Interviewer: The target is a site-specific integrase from Bacillota.

Target sequence: MGHDPDMFRASCLAAFGTLRRSEVCALTAEDVTGCFVRIHKGMVDAGNSEWIIKPIPKNKSSNRIVEYPQCVIDALPPAGRLVNLNPDQVTRRHERDLKALKIEQFRFHDLRHYTASIMHALRIPDQYIMSRGGWASDKTLKKIYRGRSAAMKTGL

Starting minibinder: MSEEARRELREAFREFKEAFREYKRLKRNAKSKKERKKARRAARRALRRYLRFLRILFLAYGGLDVISDEEMDEIEEEFLEFEEEEEEDEQ

Modelled complex:
């Protein structure tokens, strides 16, 4: 368990950005500008333990930009891949870590699901939740971002 | 990772799951304004527990403390402001 910067970053990106496992594994430092991370690639299984980067078409809802808290951005490496794991490694380490910690099992994908469910429960408009998570109902909303951004920028 | 830190992490996840289940139960059954308000308080509690769990999990991975107590409080305050707007509309 101890020191695992890749699992730390993977879990952080997935939970705060509502990213899919494949999206997390495809990110590089070039995708990061300020507090914004461009989600336009996924790491997919090409068979025989081979993983390739597949671009997300610009017209797909999963092609999106996610704003992260500055503290999350500060924890990312300045160059190269943000997470040096493939999706299967993320799943296996997640399961290993839960077992070692004796935490009730939940899927890595559930990090993004819990975040989305809580935002919906707090009446964050569905278009924001779907836009941030790359779900197909395409509208934008920014209450959480605006509040956090306004506080960081001194609001009005 | 110390044994105390591991126990704290397990407790944090249990507390989150309990709060999340309570929220889902209340949401499913909420019909009145009062019941919807109770469900929203449960959702805020679940959010705070989730963020606390994530904070401890990230520290267990050897990461920095990426969610300070101040940031958790700010997130909650923003949700409280959102709720107040809705209450005014339901007079």
């Amino acid at each position: 368990m101890g020191h695992d910067p890749d699992m730390f970053r993977a879990s952080c990106l997935a939970a705060f950005g509502t990213l899919r496992r494949s999206e997390v594994c495809a990110l590089t430092a070039e995708d990061v500008t300020g507090c914004f991370v461009r989600i336009h690639k996924g790491m997919v299984d090409a068979g025989n333990s081979e993983w390739i980067i597949k671009p997300i078409p610009k017209n797909k809802s999963s092609n999106r930009i996610v704003e992260y808290p500055q503290c999350v951005i500060d924890a990312l490496p300045p160059a190269g891949r943000l997470v040096n794991l493939n999706p299967d490694q993320v799943t296996r380490r997640h399961e290993r870590d839960l077992k070692a910690l004796k935490i009730e099992q939940f899927r890595f994908h559930d990090l993004r699901h819990y975040t989305a469910s809580i935002m919906h429960a707090l009446r964050i408009p569905d278009q924001y939740i779907m836009s941030r998570g790359g779900w197909a109902s395409d509208k934008t909303l920014k209450k959480i971002y605006r509040g956090r951004s306004a506080a960081m920028k001194t609001g009005l | 990772m110390s044994e105390e830190a591991r126990r704290e992490l397990r407790e944090a996840f249990r507390e989150f799951k309990e709060a999340f289940r309570e929220y889902k139960r209340l949401k499913r059954n909420a019909k009145s304004k009062k019941e919807r308000k109770k469900a929203r308080r449960a959702a805020r509690r679940a959010l705070r527990r989730y963020l606390r769990f994530l904070r401890i999990l990230f520290l267990a991975y050897g990461g920095l403390d990426v969610i300070s107590d101040e940031e958790m409080d700010e997130i909650e305050e923003e949700f409280l402001e959102f709720e107040e707007e809705e209450e005014e509309d339901e007079q």

Designer: All structures and binding outcomes here are computed, not measured.

Interviewer: Before I order the binder with proline in place of Tyr61, does that hurt binding?

Designer: Yes, predicted binding suffers badly. Tyr61, on helix 2, packs against the target's Met1, Met7 and Phe8 and hydrogen-bonds to Asp97 and the Asp4 backbone. Proline lacks a backbone NH and probably disrupts the helix. No reliable pose emerges.

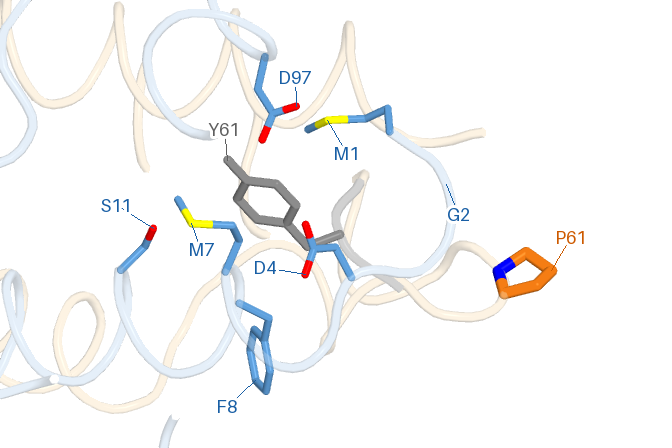
Proline in place of Tyr61, overlaid on the earlier pose near Asp4, Phe8 and Asp97, with the old side chain gray, the new orange and target residues blue. Throughout, dashed lines are the polar contacts of just the one model drawn; the text counts only contacts that most of the models share.

Interviewer: I only have budget for improvements. Does phenylalanine in place of Tyr50, with serine in place of Glu83, qualify?

Designer: No, predicted binding falls and the pose is uncertain. Tyr50 hydrogen-bonds to the target's Thr115 and Leu111 backbone, while Glu83 has no steady contact, so I suspect the missing hydroxyl.

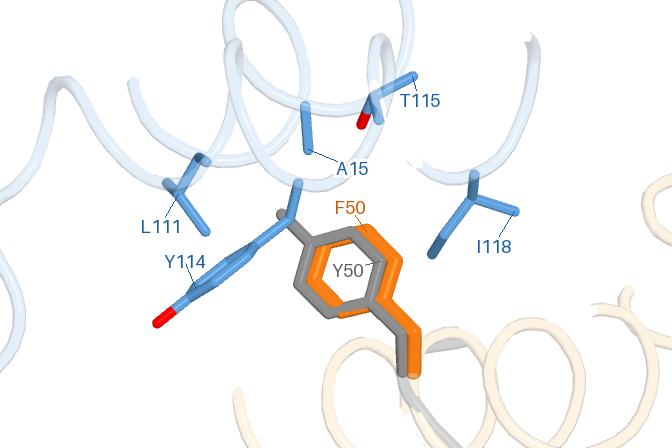
Phenylalanine in place of Tyr50, near the target's Leu111 and Thr115.

Interviewer: What do you expect from glutamine in place of Phe58, threonine of Val66, arginine of Glu71 and lysine of Ile75?

Designer: Probably diminished binding, with no dependable pose. Phe58 and Val66 both cover the target's Phe8, and polar replacements may suit that greasy patch poorly. The other two, on helix 3, have little target contact to lose.

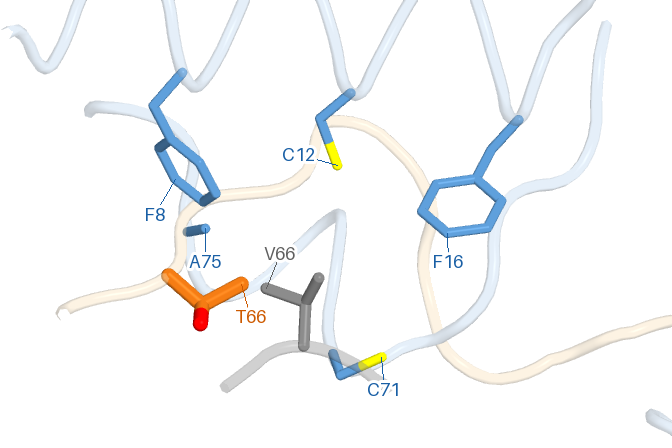
Threonine in place of Val66, overlaid on the earlier pose near the target's Phe8.

Interviewer: What's tyrosine in place of both Arg10 and Phe53 likely to do?

Designer: Likely diminish binding sharply. Arg10 hydrogen-bonds to the target's Leu101 backbone, and Phe53 rests on its Phe106. Without a trustworthy new pose, I can't apportion blame.

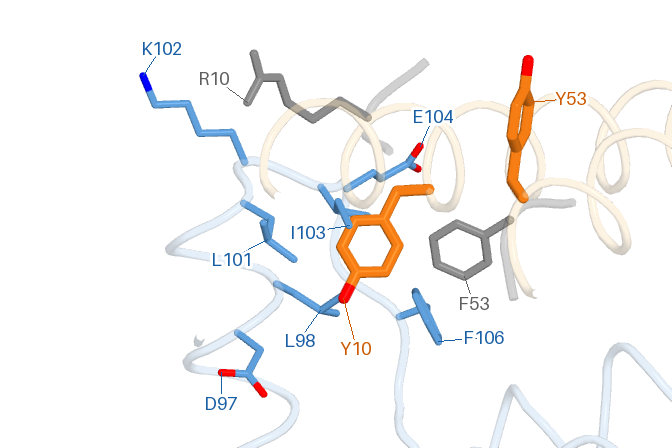
Tyrosine in place of Arg10 and Phe53, overlaid on the earlier pose near the target's Leu101 and Phe106.

Interviewer: Say whether leucine in place of Phe20 and Tyr61, with valine in place of Lys27, hurts or helps.

Designer: It helps in the prediction, and this becomes the current lead. On helix 1, Leu20 still touches the target's Ser117, while Val27 has no steady partner. Leu61 loses the hydrogen bond to Asp97 but keeps the backbone bond to Asp4 and packing on Phe8. The binder's Ala60 and Leu64 gain contacts, though no single change can claim the credit.

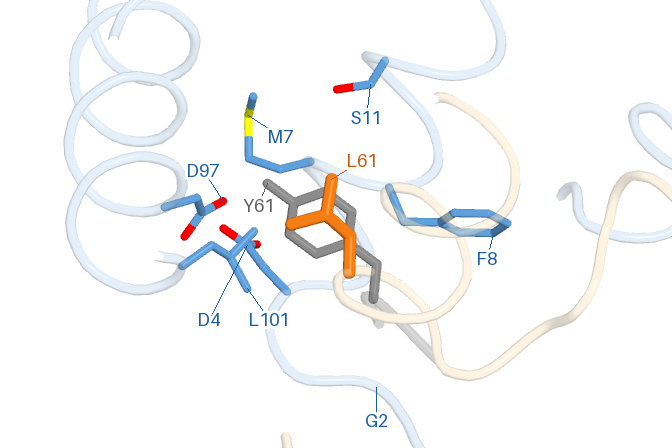
Leucine in place of Tyr61, near the target's Asp4, Phe8 and Asp97.

Interviewer: Phenylalanine in place of Lys17, tryptophan of Tyr23, leucine of Phe58 and proline of Phe79: good idea or bad?

Designer: Bad idea; predicted binding drops steeply. Trp23 and Leu58 keep their partners, but the salt bridge to the target's Glu104 disappears. Pro79 abandons its Met119, Leu122 and Ile124, and may kink helix 3.

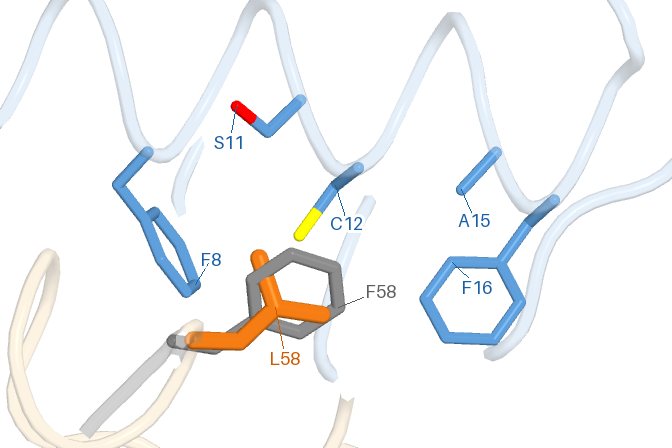
Leucine in place of Phe58, near the target's Phe8 and Phe16.

Interviewer: Does tryptophan in place of Leu61, with glutamate in place of Leu64, hurt?

Designer: No, it's predicted to help, and both changes join the current lead. Trp61 adds packing on the target's Met7 and Ser11 and a hydrogen bond to Asp97, plausibly through its ring NH. Glu64, in a loop, lets go of Phe8.

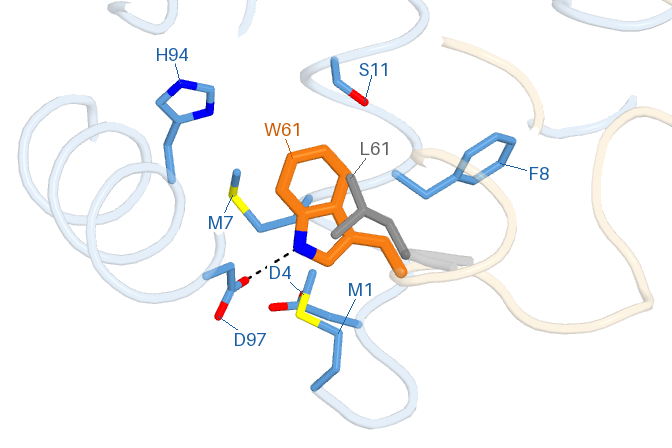
Tryptophan in place of Leu61, near the target's Met7, Ser11 and Asp97.

Interviewer: Does phenylalanine in place of Leu20, tyrosine of Trp61, isoleucine of Val66 and glutamate of Asp89 earn my budget?

Designer: It doesn't; computed binding falls a long way. Phe20 touches more of the target, Tyr61 keeps the hydrogen bonds, Ile66 stays on Phe8 and Glu89 remains free. The binder's Lys17 loses its salt bridge, but the contacts hardly explain such a drop.

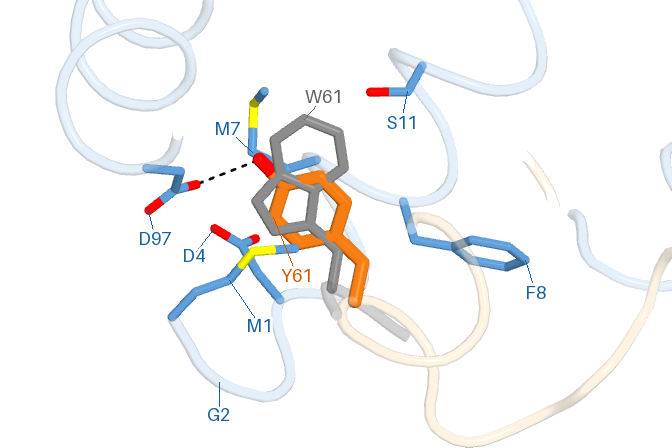
Tyrosine in place of Trp61, near the target's Phe8 and Asp97.

Interviewer: What's the expected outcome of methionine in place of Tyr23?

Designer: Probably improved binding, so it enters the current lead. Tyrosine packs only on the target's Ala121, whereas methionine also reaches Ser117 and Ile118. Its flexible chain seems to let the helices settle together, since the binder's Leu20 now meets Tyr114 and Val27 meets Ala121. The gain comes despite Tyr50 losing its bond to Thr115.

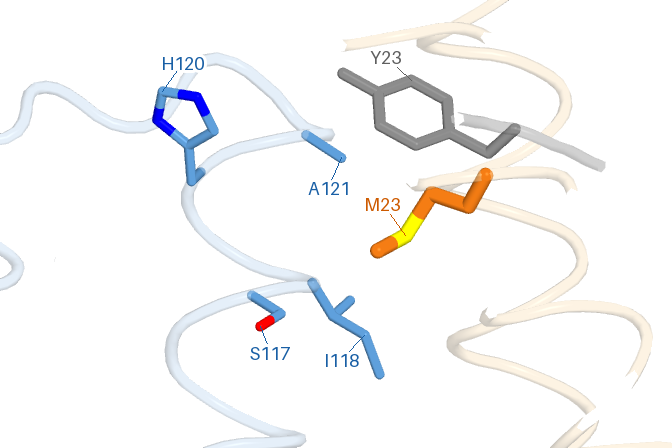
Methionine in place of Tyr23, near the target's Ser117, Ile118 and Ala121.

Interviewer: What might tyrosine in place of Phe16, methionine of Arg21, isoleucine of Met72 and lysine of Glu78 do?

Designer: Likely weaken binding greatly. Tyr16 stays on the target's Tyr114, and position 21 has no steady contact either way. Ile72 loses the target's Phe16, and Lys78 trades Pro69 for a salt bridge with Glu67. Lost nonpolar packing may outweigh the new charge pair.

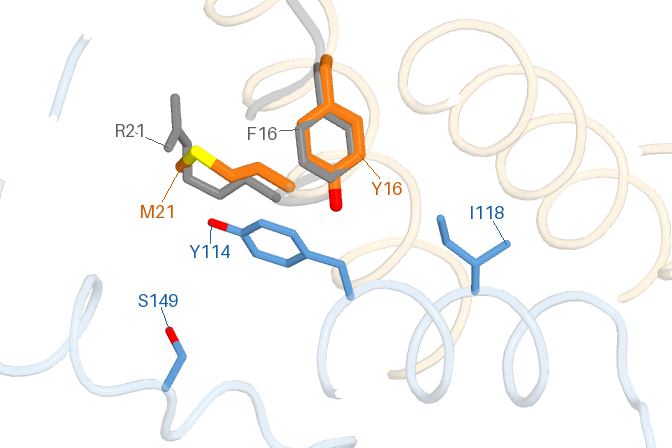
Tyrosine in place of Phe16 and methionine in place of Arg21, with the target's Tyr114 and Ile118.

Interviewer: Does phenylalanine in place of Leu20, alone, hurt or help?

Designer: Neither, by prediction, so leucine stays. The ring adds the target's Ser117, Ile118 and Ala150 to Tyr114, but more contact needn't mean a better design.

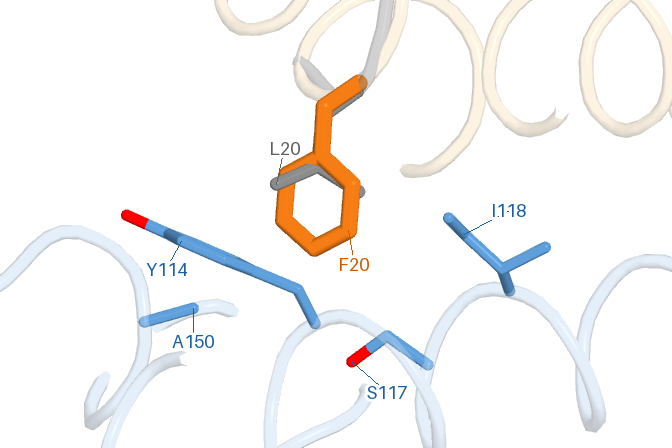
Phenylalanine in place of Leu20, near the target's Tyr114, Ser117 and Ile118.

Interviewer: Serine in place of Glu83, by itself: good idea or bad?

Designer: Neither, really; modelled binding holds steady and the current lead stands. This loop residue swaps packing on the target's Leu122 for a hydrogen bond to its backbone. That strengthens my earlier suspicion about Tyr50's hydroxyl.

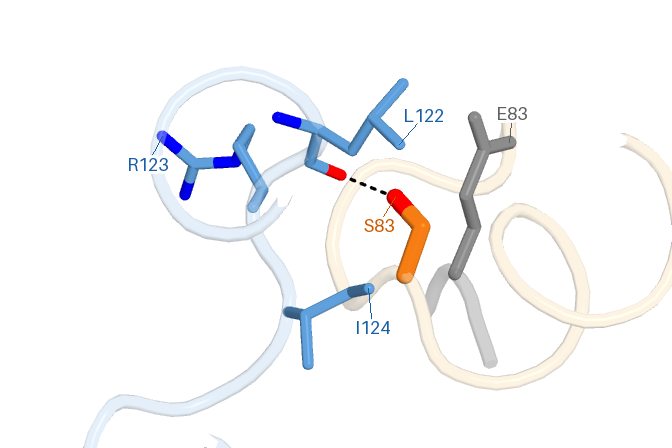
Serine in place of Glu83, near the target's Leu122.

Interviewer: Before I order leucine in place of Trp61, does it hurt?

Designer: No, it's predicted to be essentially neutral, and tryptophan stays. Leucine gives up several contacts and the Asp97 hydrogen bond, yet still covers the target's Phe8 and bonds to Asp4's backbone. Those may be what matters here.

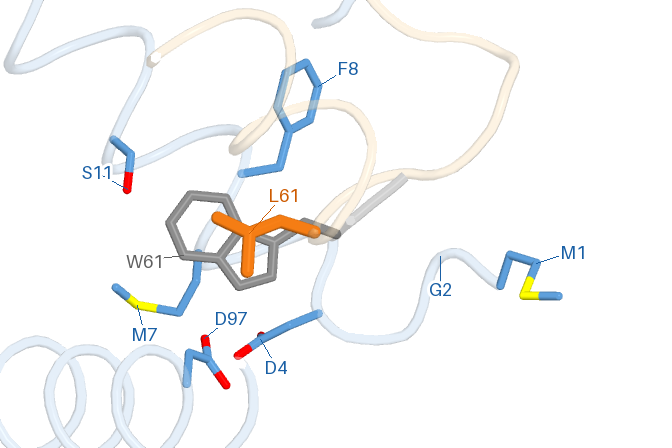
Leucine in place of Trp61, near the target's Asp4, Phe8 and Asp97.

Interviewer: Does leucine in place of Trp61 and Phe82, tyrosine of Phe79 and serine of Glu83 qualify as an improvement?

Designer: It qualifies; predicted binding rises, and all four enter the current lead. Leu61 and Ser83 are each neutral alone, which points to the helix 3 changes or to the combination. Tyr79 keeps the target's Thr115 and Met119, while Leu82 adds Tyr128 to Ile124, perhaps fitting that nonpolar surface better.

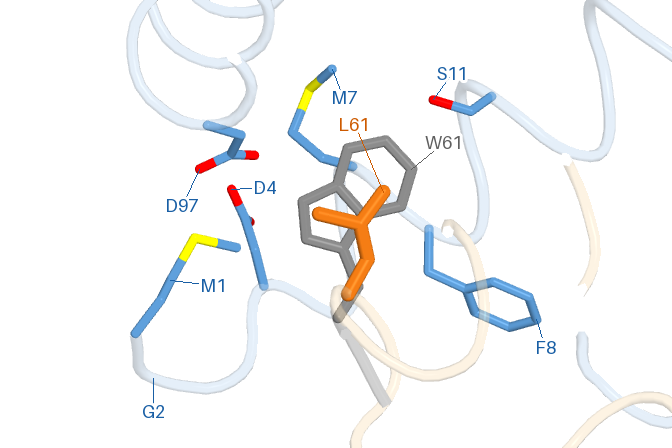
Leucine in place of Trp61, near the target's Met7, Phe8 and Asp97.

Interviewer: What do you expect of isoleucine in place of Leu9, leucine of Ala43, glutamine of Leu57 and arginine of Glu88?

Designer: Probably much weaker binding, with no credible pose. Leu9 and Leu57 lie by the target's Leu101, Ala43 sits against its Ala121 and Leu122, and Glu88 is free. Crowding at 43 or polarity at 57 could be responsible.

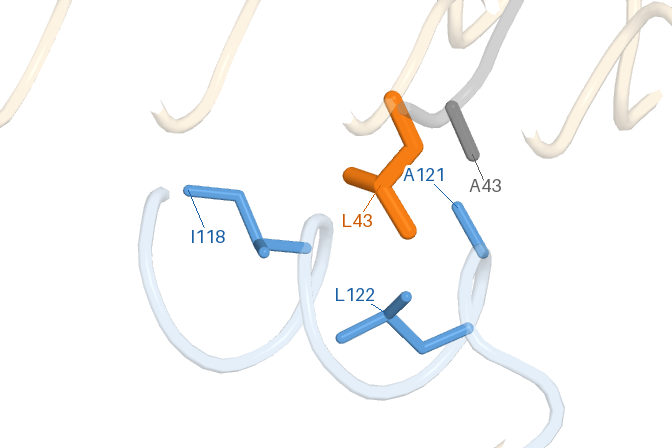
Leucine in place of Ala43, with the target's Ala121 and Leu122.

Interviewer: What's arginine in place of Met1, tyrosine of Arg10 and leucine of Ala43 likely to do?

Designer: Likely diminish binding severely. Arg1 has no steady contact, and Tyr10 loses the target's Lys102. Leu43 keeps its partners, but the binder's Met23 and Val27 lose packing, as though the larger residue props the helices apart. That remains an inference.

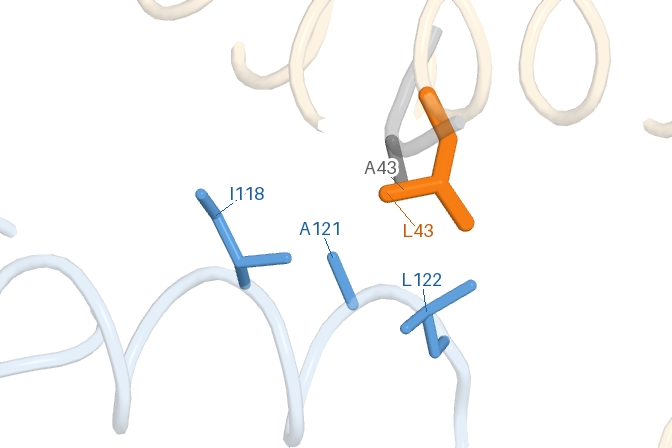
Leucine in place of Ala43, near the target's Ile118, Ala121 and Leu122.

Interviewer: Say whether arginine in place of Lys17, with phenylalanine in place of Ile67, hurts or helps.

Designer: Neither, as modelled, so they aren't kept. Arginine preserves the salt bridge to the target's Glu104. Phe67 gains the target's Phe16 and Val72, but the binder's Met72 leaves that Phe16, possibly an even trade.

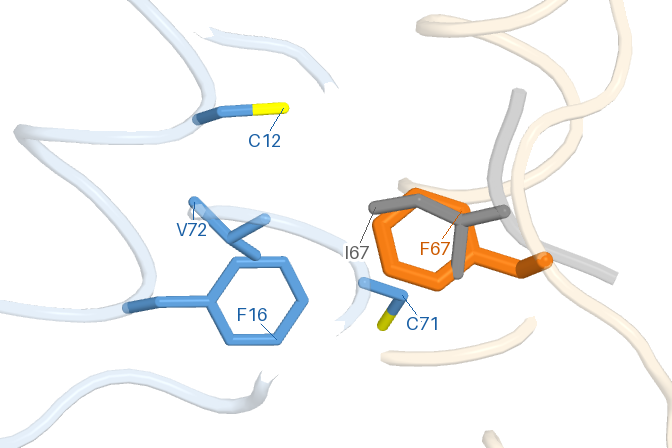
Phenylalanine in place of Ile67, near the target's Phe16, Cys71 and Val72.

Interviewer: Leucine in place of Met23, lysine of Ala43, tyrosine of Val66 and phenylalanine of Ser83: good idea or bad?

Designer: Bad idea; predicted affinity drops heavily. Tyr66 and Phe83 keep their partners, but Leu23 loses the target's Ser117 and Ile118, and Lys43 puts positive charge near its Arg123, where repulsion is plausible.

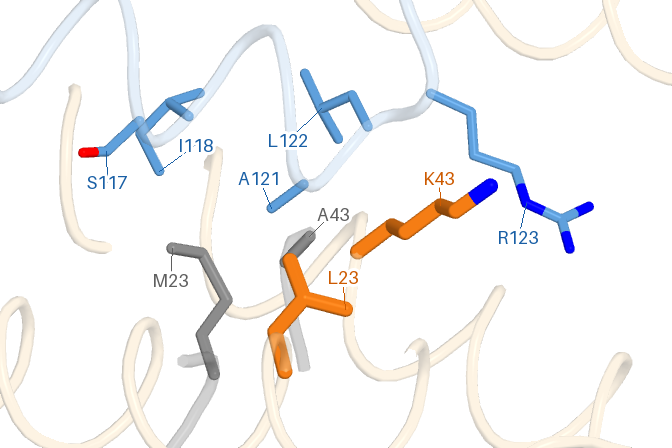
Lysine in place of Ala43 and leucine in place of Met23, near the target's Ile118, Ala121 and Arg123.

Interviewer: Which design comes out best?

Designer: The one from the step that brings in Tyr79 and Leu82, also carrying Leu20, Met23, Val27, Leu61, Glu64 and Ser83. It is predicted to bind far better than the start, with a confident interface.

Its sequence is: MSEEARRELREAFREFKEALREMKRLVRNAKSKKERKKARRAARRALRRYLRFLRILFLALGGEDVISDEEMDEIEEEYLELSEEEEEDEQ

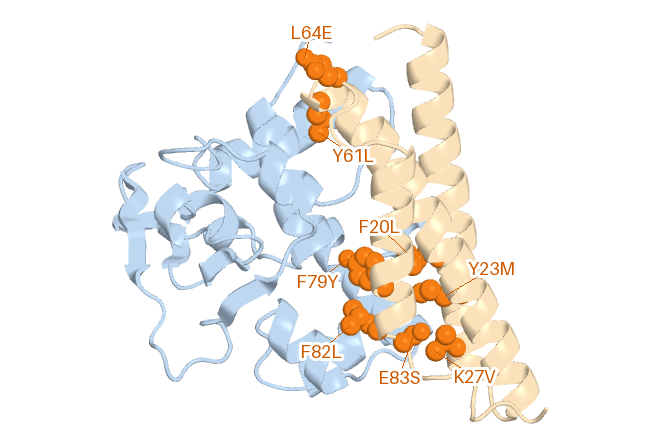
The final complex, with the target pale blue, the binder pale orange and side chains that differ from the start as orange spheres.

Interviewer: So what does this target want?

Designer: The predictions favor broad nonpolar packing with a few polar anchors. The binder's Leu54, Phe58, Leu61 and Val66 cover the target's helix from Phe8 to Phe16, with tryptophan serving equally at 61. Leu9, Arg10, Phe13 and Phe53 line its stretch from Leu101 to Phe106. Against its Tyr114 to Tyr128 region, they favor flexible methionine at 23, small alanine at 43, tyrosine at 50 and hydrophobic side chains at 79 and 82. The anchors are Tyr50's hydroxyl, a positive charge at 17 for the target's Glu104, and the backbone bond from 61 to its Asp4.

The predictions argue against proline in the contacting helices and, less firmly because these changes come in groups, against polar residues over the target's Phe8, tyrosine at 10, and bulk or positive charge at 43.